Researcher: A phenylalanine stands out at this site, the only aromatic among mostly charged residues. The target is bis(5'-nucleosyl)-tetraphosphatase (symmetrical) from Peptoniphilus, and the binder is a nanobody.

Target: MEDQKNEIISIVGEKRYEHILRVRDVAIDLAKNYNISVEKAEIAAYYHDCAKATTQDKIYELCKKYGLKLSYKMQKAPKIIHAPLGAIIANKKFGIEDKDILNAIKYHTTGRENMSMLEKIIFVSDYIEPNRKFDGIDEIRKLAFENIDIALYKSLNNMIGYLLLKDEYIVSDTIGARNYIMEKYKWENSLKHL

Starting nanobody: DVQLVESGGGLVQPGGSLRLSCAASESIVKIYAMAWYRQGPGEQRELVAVIASSDRTYYADSVKGRFTISRDNAKNMVYLLMSNLRPEDTAVYYCNRWAGDPWGQGTQVTVSS

Predicted starting complex, target first:
């Protein structure tokens, strides 16, 4: 990973690289807490933003270079593009082949139905890293270590609520991720505990 | 059952320095990120500084350049060195693993005008 530092900084800049390291630190702690592979969590976090170039034009240049065609949802919500692009770059440029790692990168902005534990950890780590500031973040940080699904559920609700408030496009993947968790708790527990 | 004991607080003049200490009853210090928080009168508890398990450090903007977090894994200790203290730094200071429970009683820092 240290050998890749200059390569990643050349794409994302130093400020984004520091964000990546903060996310990695949280992902390692969550992986320890949930007894899942710390190595996979570290790798997934390290590369999760590797396609988040400093300008939108550079992101579009990377899309052309790596053969990512922009879907309708990517055109309507350009901020999601770097996640699937990042999975392609992590695979083709950085040699990452583990599918769970690649999916954790691919879906870290939107979520999806039936996320793996690694996918949940990377999504939540990105949302709660120490430099994030929003009302209620300390509750979500606590929940992340108690029940990752509740932390993820609240994170997805906050994101959907924010997009509704701003009258922005909401990709169905995020709604699907949120409803998947809601359905799971209906089967296991009363929803009034959510 | 984890206990956290904060110490080193006190009354100090503006521009002064204090070193806070945090003793943990278990070896959580070397395993997890550790943090200092503070809570002023009538305020919500706020994050002040974090030290990751990798020893990377993060600071609230209000304390950058003035405060230094550190730890001693062998002794299960976390420290906060506070320099150039201001009246607005007056608060009860708490340590914990980052995003953890339960909380200790904290240590009072008062910066007199």
């Amino acid at each position: 990973m240290e050998d890749q530092k200059n390569e990643i900084i050349s794409i994302v800049g130093e400020k984004r690289y520091e964000h990546i390291l903060r996310v990695r630190d949280v992902a390692i702690d969550l992986a320890k807490n949930y007894n899942i592979s710390v190595e996979k969590a570290e790798i997934a976090a390290y590369y999760h933003d590797c396609a988040k170039a400093t300008t939108q034009d550079k992101i579009y240049e990377l899309c052309k270079k790596y053969g990512l065609k922009l879907s309708y949802k990517m055109q309507k919500a350009p901020k999601i593009i770097h996640a699937p692009l990042g999975a392609i770059i992590a695979n083709k440029k950085f040699g990452i082949e583990d599918k769970d790692i690649l999916n954790a990168i691919k879906y870290h902005t939107t979520g999806r139905e039936n996320m793996s534990m690694l996918e949940k950890i990377i999504f939540v780590s990105d949302y709660i890293e120490p430099n994030r500031k929003f009302d209620g973040i300390d509750e979500i940080r606590k929940l992340a270590f108690e029940n990752i699904d509740i932390a993820l559920y609240k994170s997805l609700n906050n994101m959907i609520g924010y997009l509704l408030l701003k009258d922005e496009y909401i990709v169905s993947d995020t709604i699907g991720a949120r409803n998947y968790i809601m359905e799971k708790y209906k089967w296991e527990n009363s929803l009034k505990h959510l | 059952d984890v206990q956290l004991v904060e110490s080193g607080g006190g009354l100090v003049q503006p521009g002064g320095s204090l070193r806070l200490s945090c003793a943990a009853s278990e070896s959580i210090v070397k395993i997890y990120a550790m943090a200092w928080y503070r809570q002023g009168p009538g305020e919500q508890r706020e994050l002040v500084a974090v030290i990751a398990s990798s020893d990377r450090t993060y600071y609230a903007d209000s304390v950058k350049g003035r405060f230094t977090i550190s730890r001693d894994n062998a002794k299960n200790m976390v420290y906060l060195l506070m320099s150039n203290l201001r009246p607005e730094d007056t608060a009860v200071y708490y340590c914990n693993r980052w995003a953890g429970d339960p909380w200790g009683q904290g240590t009072q820092v008062t910066v007199s005008s």

Modeller: Every structure and binding effect here is computed rather than measured. Numbering is sequential along each chain, without an antibody scheme. The binder's CDR2 lies against target D25, while W98 in CDR3 rests on target V26, I128, E129, P130, R141 and that phenylalanine, F145. Throughout, changed residues are the binder's, and those they touch are the target's.

Researcher: What does S to N at position 53 do? This CDR2 serine grazes I28, D29 and K32.

Modeller: Predicted affinity decreases sharply. No reliable binding arrangement emerges, so contacts cannot explain why.

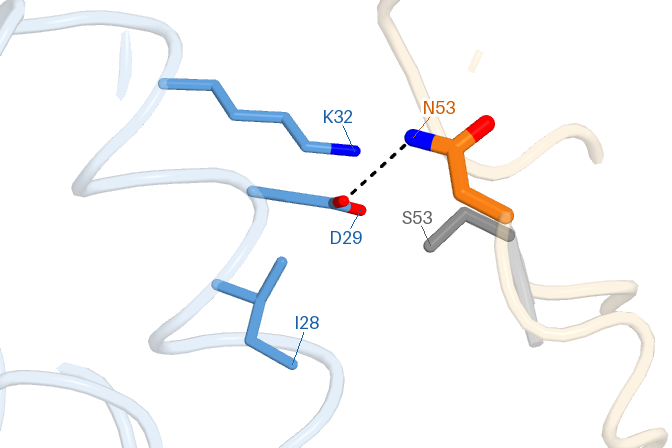
S to N at position 53, with the old side chain gray, the new one orange, and target I28, D29 and K32 blue. The close-ups each come from a single predicted structure, whose polar contacts are dashed; the discussion ignores those that don't recur across predictions.

Researcher: And S to I at position 53, beside those same residues?

Modeller: That design comes out far behind in the prediction, again without a dependable placement.

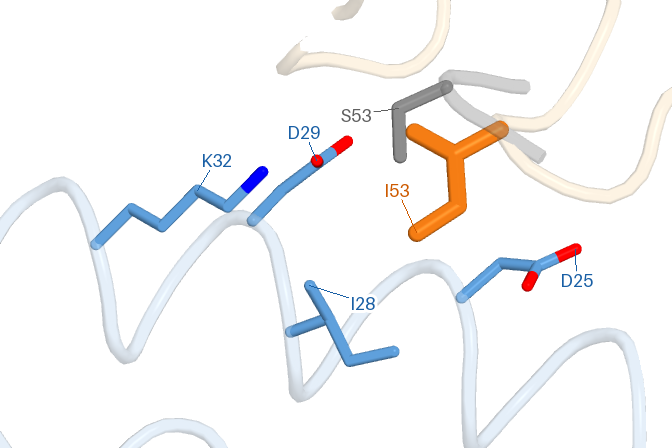
S to I at position 53, with target D25, I28, D29 and K32.

Researcher: Next door, S54 hydrogen-bonds to D25. What about S to T at position 54?

Modeller: Predicted affinity increases greatly, making this the current lead. Threonine keeps the bond and also packs against D25, probably through its extra methyl group.

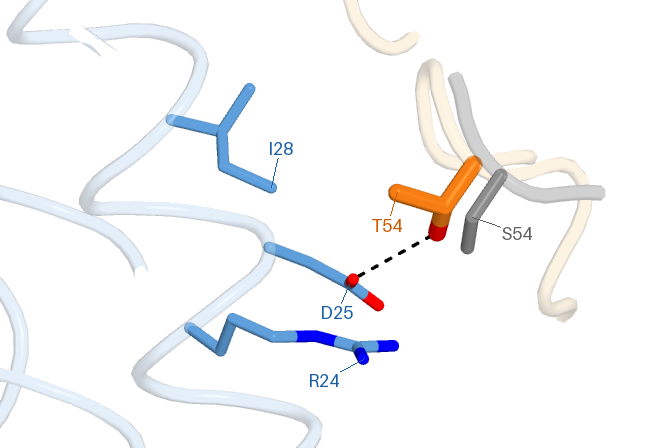
S to T at position 54, with target R24, D25 and I28.

Researcher: S53 now hydrogen-bonds to D29. How does S to T at position 53 fare?

Modeller: It is computed to be strongly unfavorable. That bond disappears, as does T54's packing on D25, suggesting that the branched side chain fits poorly in this version of the loop.

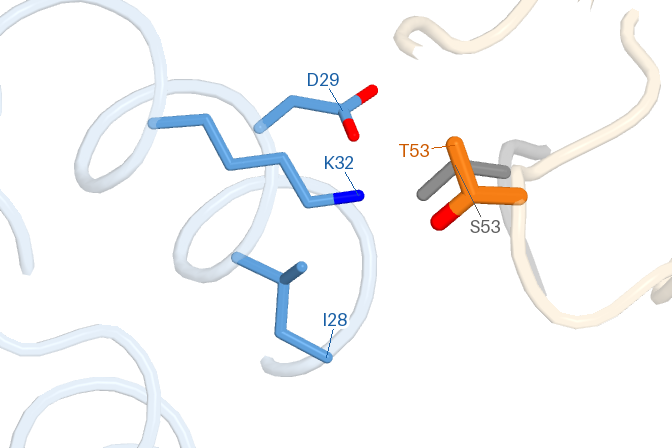
S to T at position 53, with target I28, D29 and K32.

Researcher: Take S to Y at position 53 with two CDR3 changes, R to M at 97 and A to E at 99. S53 bonds to D29, R97 bonds to N33 and touches F145, and A99 touches R141 and F145.

Modeller: Predicted affinity decreases steeply. The nanobody has no trustworthy placement, and no single change can be blamed.

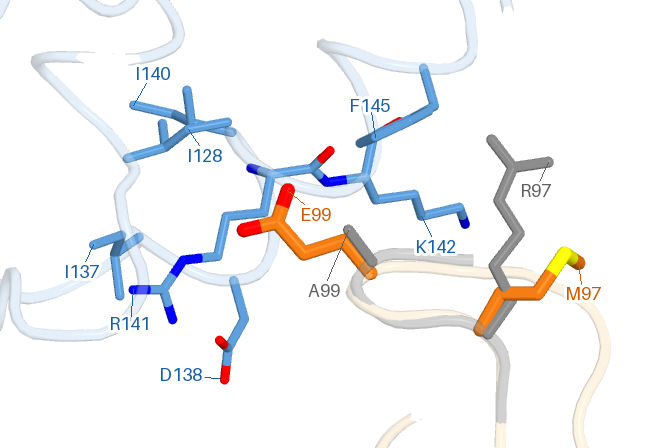
A to E at position 99 and R to M at 97, overlaid on the earlier pose, with target R141, K142 and F145.

Researcher: What about only A to Q at position 99, against R141 and F145?

Modeller: It falls far behind in the prediction. Glutamine keeps both contacts, but binder Y32 loses its packing on D29, and binder D101 on K142. The longer side chain may shift its neighbours.

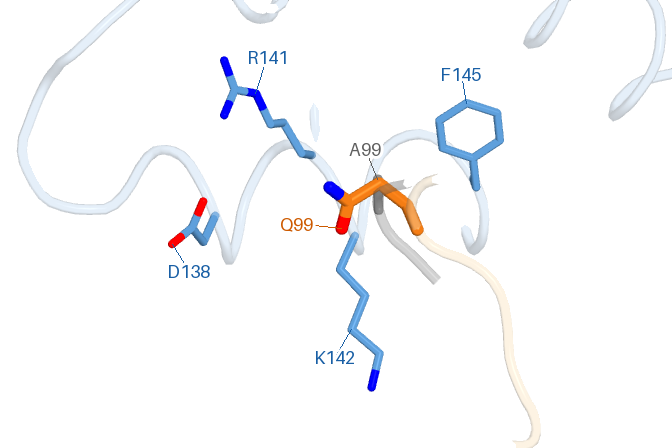
A to Q at position 99, with target R141, K142 and F145.

Researcher: And Y to L at position 58 with R to W at 97? Y58, in CDR2, touches R22 and P130 and bonds to D25; R97 meets N33 and F145.

Modeller: The pair is computed to be highly unfavorable. L58 touches L21 and R22, and W97 keeps only F145. Binder W98 gains D29 but leaves I128 and R141. Lost hydrogen bonds and disturbed packing may both contribute.

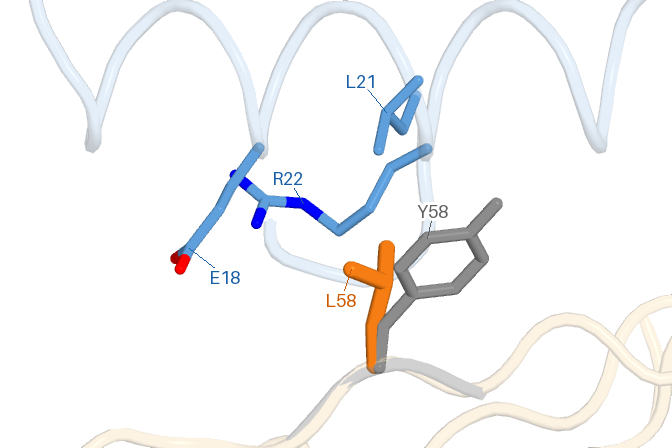
Y to L at position 58, with the old binder overlaid on the new pose, beside target E18, L21 and R22.

Researcher: Consider I to K at position 31 in CDR1 and D to E at 101 in CDR3. I31 has a backbone bond to K32; D101 forms a salt bridge with K142 near E146.

Modeller: Predicted affinity increases, and both changes join the current lead. K31 adds packing on K32, while E101 keeps the bridge and escapes E146's like charge. Either could help, although binder Y58 stops packing on P130.

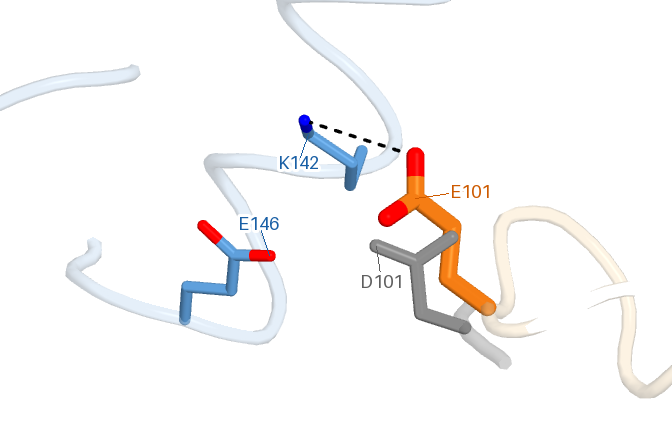
D to E at position 101, with target K142 and E146.

Researcher: What of Y to N at position 32, A to F at 52 and S to T at 53? Y32 touches D29 and F145, A52 touches D25, and S53 bonds to D29.

Modeller: This design comes out ahead in the prediction and becomes the current lead. F52 spreads across D25, V26, D29 and P130, and T53 bonds to D29 and K32. N32 makes no stable contact, and CDR1 loses its backbone bonds to the target. Threonine alone was unfavorable earlier, so its fit probably depends on the accompanying changes.

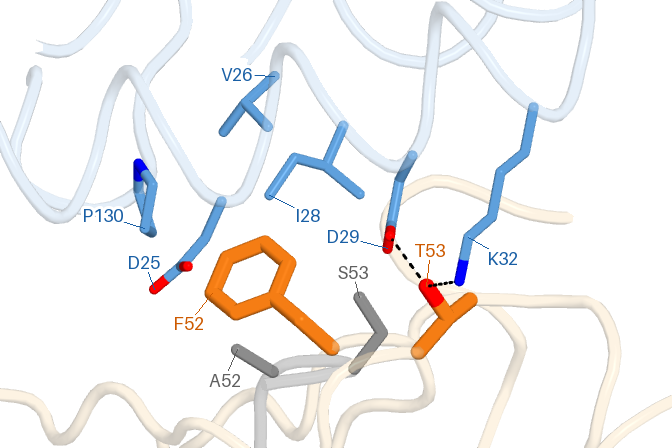
S to T at position 53 and A to F at 52, with target D25, V26, D29, K32 and P130.

Researcher: V50 in CDR2 just brushes P130. What happens with V to F at position 50?

Modeller: There is a large decrease in predicted affinity. The ring packs on P130, but binder Y58 loses the bond it now makes to that proline's backbone, perhaps through crowding.

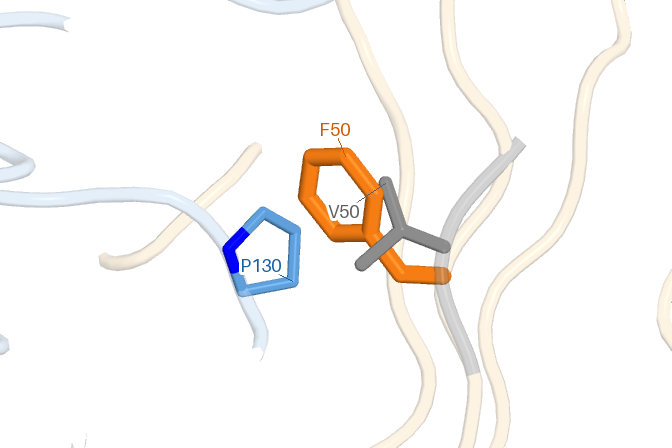
V to F at position 50, with target P130.

Researcher: And W to E at position 98, in the patch around V26, I128 and F145?

Modeller: It is computed to be very unfavorable. The nanobody sits differently, with E98 against Y46. A small charged group presumably cannot replace the broad ring as an anchor.

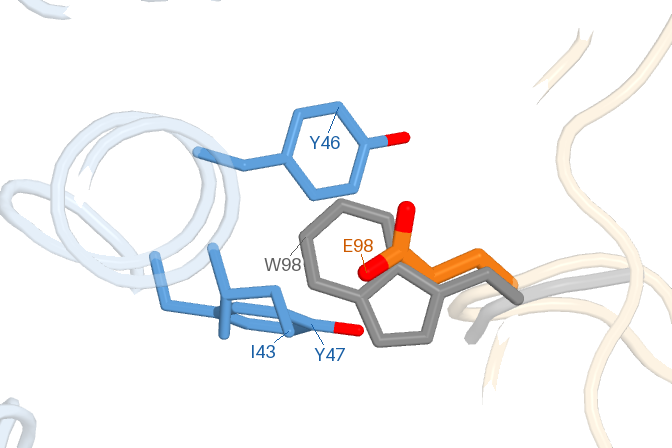
W to E at position 98, with the old binder overlaid on the new pose, beside target I43, Y46 and Y47.

Researcher: How about T to L at position 53, R to E at 56 and Y to F at 58? T53 bonds to D29 and K32, R56 forms a salt bridge with D25, and Y58 bonds to P130 and N131.

Modeller: The prediction puts it far behind. Packing largely survives, but the hydroxyl bonds go, and E56 brings negative charge near D25. Any of these might contribute.

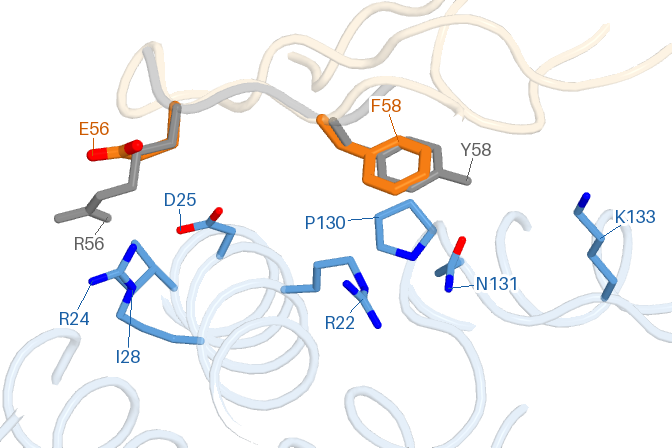
Y to F at position 58 and R to E at 56, with target R22, D25, P130 and N131.

Researcher: What about A to P at position 33 with T to I at 53? A33 skims D29, and T53 bonds to D29 and K32.

Modeller: Predicted affinity is about unchanged, so the current lead stays. P33 reaches F145; I53 keeps the backbone bond and packs on D29 and K32. New packing may offset the lost side-chain bonds.

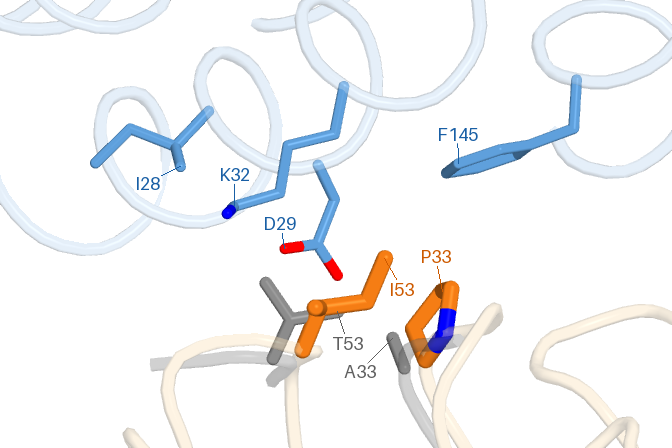
T to I at position 53 and A to P at 33, with target D29, K32 and F145.

Researcher: Take F to Y at position 52, T to V at 53 and Y to H at 58. Together the old residues cover R22, D25, V26, D29, K32, P130 and N131.

Modeller: Predicted affinity decreases markedly. Y52 retains only D25, V53 only K32, and H58 keeps P130 and N131. The thinner CDR2 interface is the likely cause.

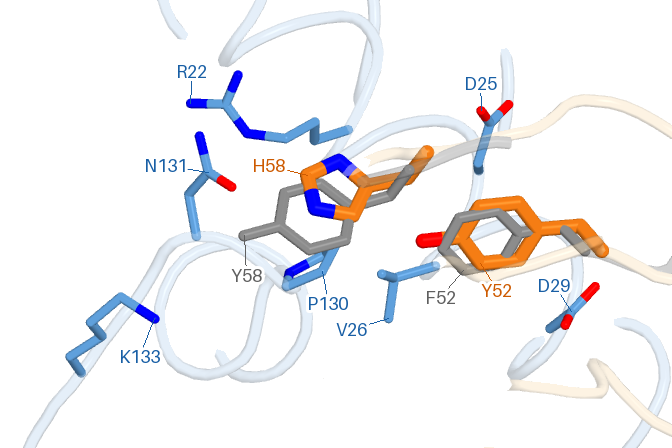
F to Y at position 52 and Y to H at 58, with target D25, D29, P130 and N131.

Researcher: And Y to W at position 58 with A to L at 99? Y58 meets R22, P130 and N131; A99 now touches R141 and K142.

Modeller: This comes out behind in the prediction. W58 keeps the packing but lacks the bond to P130's backbone, and L99 trades R141 for F145. Either loss could matter.

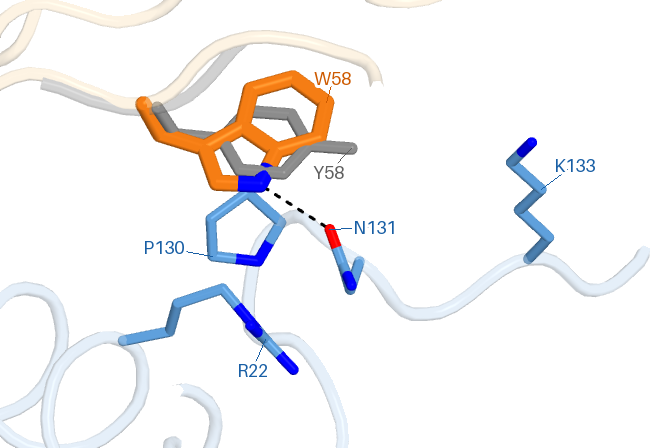
Y to W at position 58, with target R22, P130 and N131.

Researcher: R56 pairs with D25 and lies against the positive R24. What does R to Q at position 56 do?

Modeller: It is computed to be roughly neutral and is not carried forward. Glutamine still packs on D25; relief from repulsion may balance the lost salt bridge.

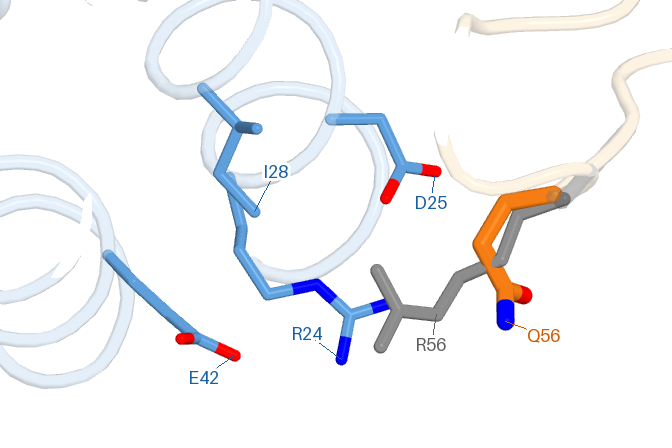
R to Q at position 56, with target R24 and D25.

Researcher: Consider F to P at position 52, R to H at 56 and A to S at 99. F52 spans D25, V26, D29 and P130, R56 meets R24 and D25, and A99 meets R141 and K142.

Modeller: Predicted affinity decreases greatly. H56 bonds to D25, but P52 keeps only D25, S99 only R141, and binder Y58 loses its bond to P130. Removing the ring plausibly contributes, though it is not isolated.

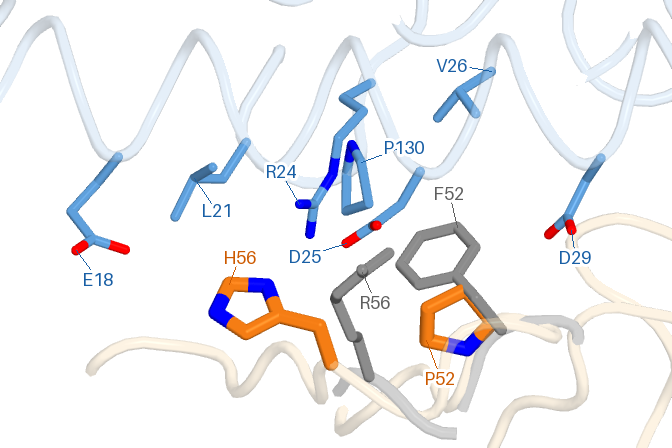
R to H at position 56 and F to P at 52, with target L21, D25, V26 and P130.

Researcher: What about F to I at position 52, T to L at 54 and Y to F at 58? Both rings touch P130, and T54 now rests on I28.

Modeller: The design lands far behind in the prediction, with no credible pose to explain it.

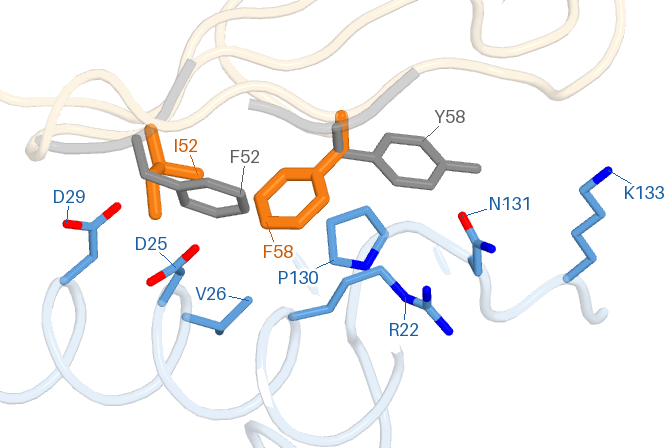
Y to F at position 58 and F to I at 52, with target R22, D25, P130 and N131.

Researcher: Which design is best overall?

Modeller: The one carrying K31, N32, F52, T53, T54 and E101. Its predicted affinity is far above the start's, and its interface is confidently modelled.

Final nanobody: DVQLVESGGGLVQPGGSLRLSCAASESIVKKNAMAWYRQGPGEQRELVAVIFTTDRTYYADSVKGRFTISRDNAKNMVYLLMSNLRPEDTAVYYCNRWAGEPWGQGTQVTVSS

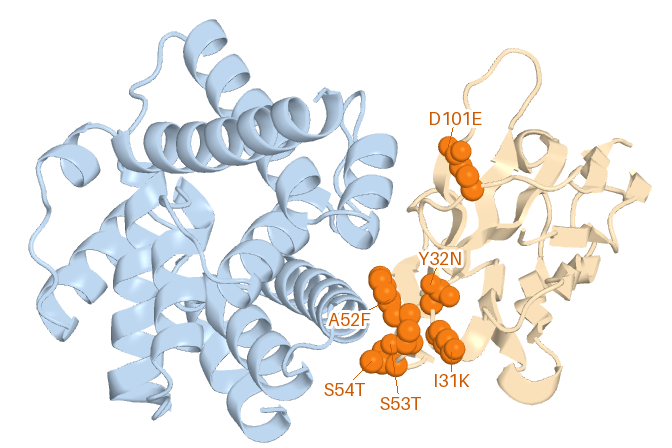
The final complex, with the target pale blue, the binder pale orange and the changed side chains as orange spheres.

Researcher: What does this target want from a binder?

Modeller: The predictions favor aromatic rings around target P130: W98 reaching toward F145, F52 across V26 and D29, and Y58 with its hydroxyl bonds. They favor threonine at 54 and, in the company of N32 and F52, at 53. F52, K31 and E101 are supported only as parts of combinations, while position 56 accepts neutral glutamine.

They disfavor replacing W98 with an acid or adding bulk at 50 or 99. Every design replacing Y58 also falls behind, though always alongside other changes. Position 53 is best judged together with its neighbours.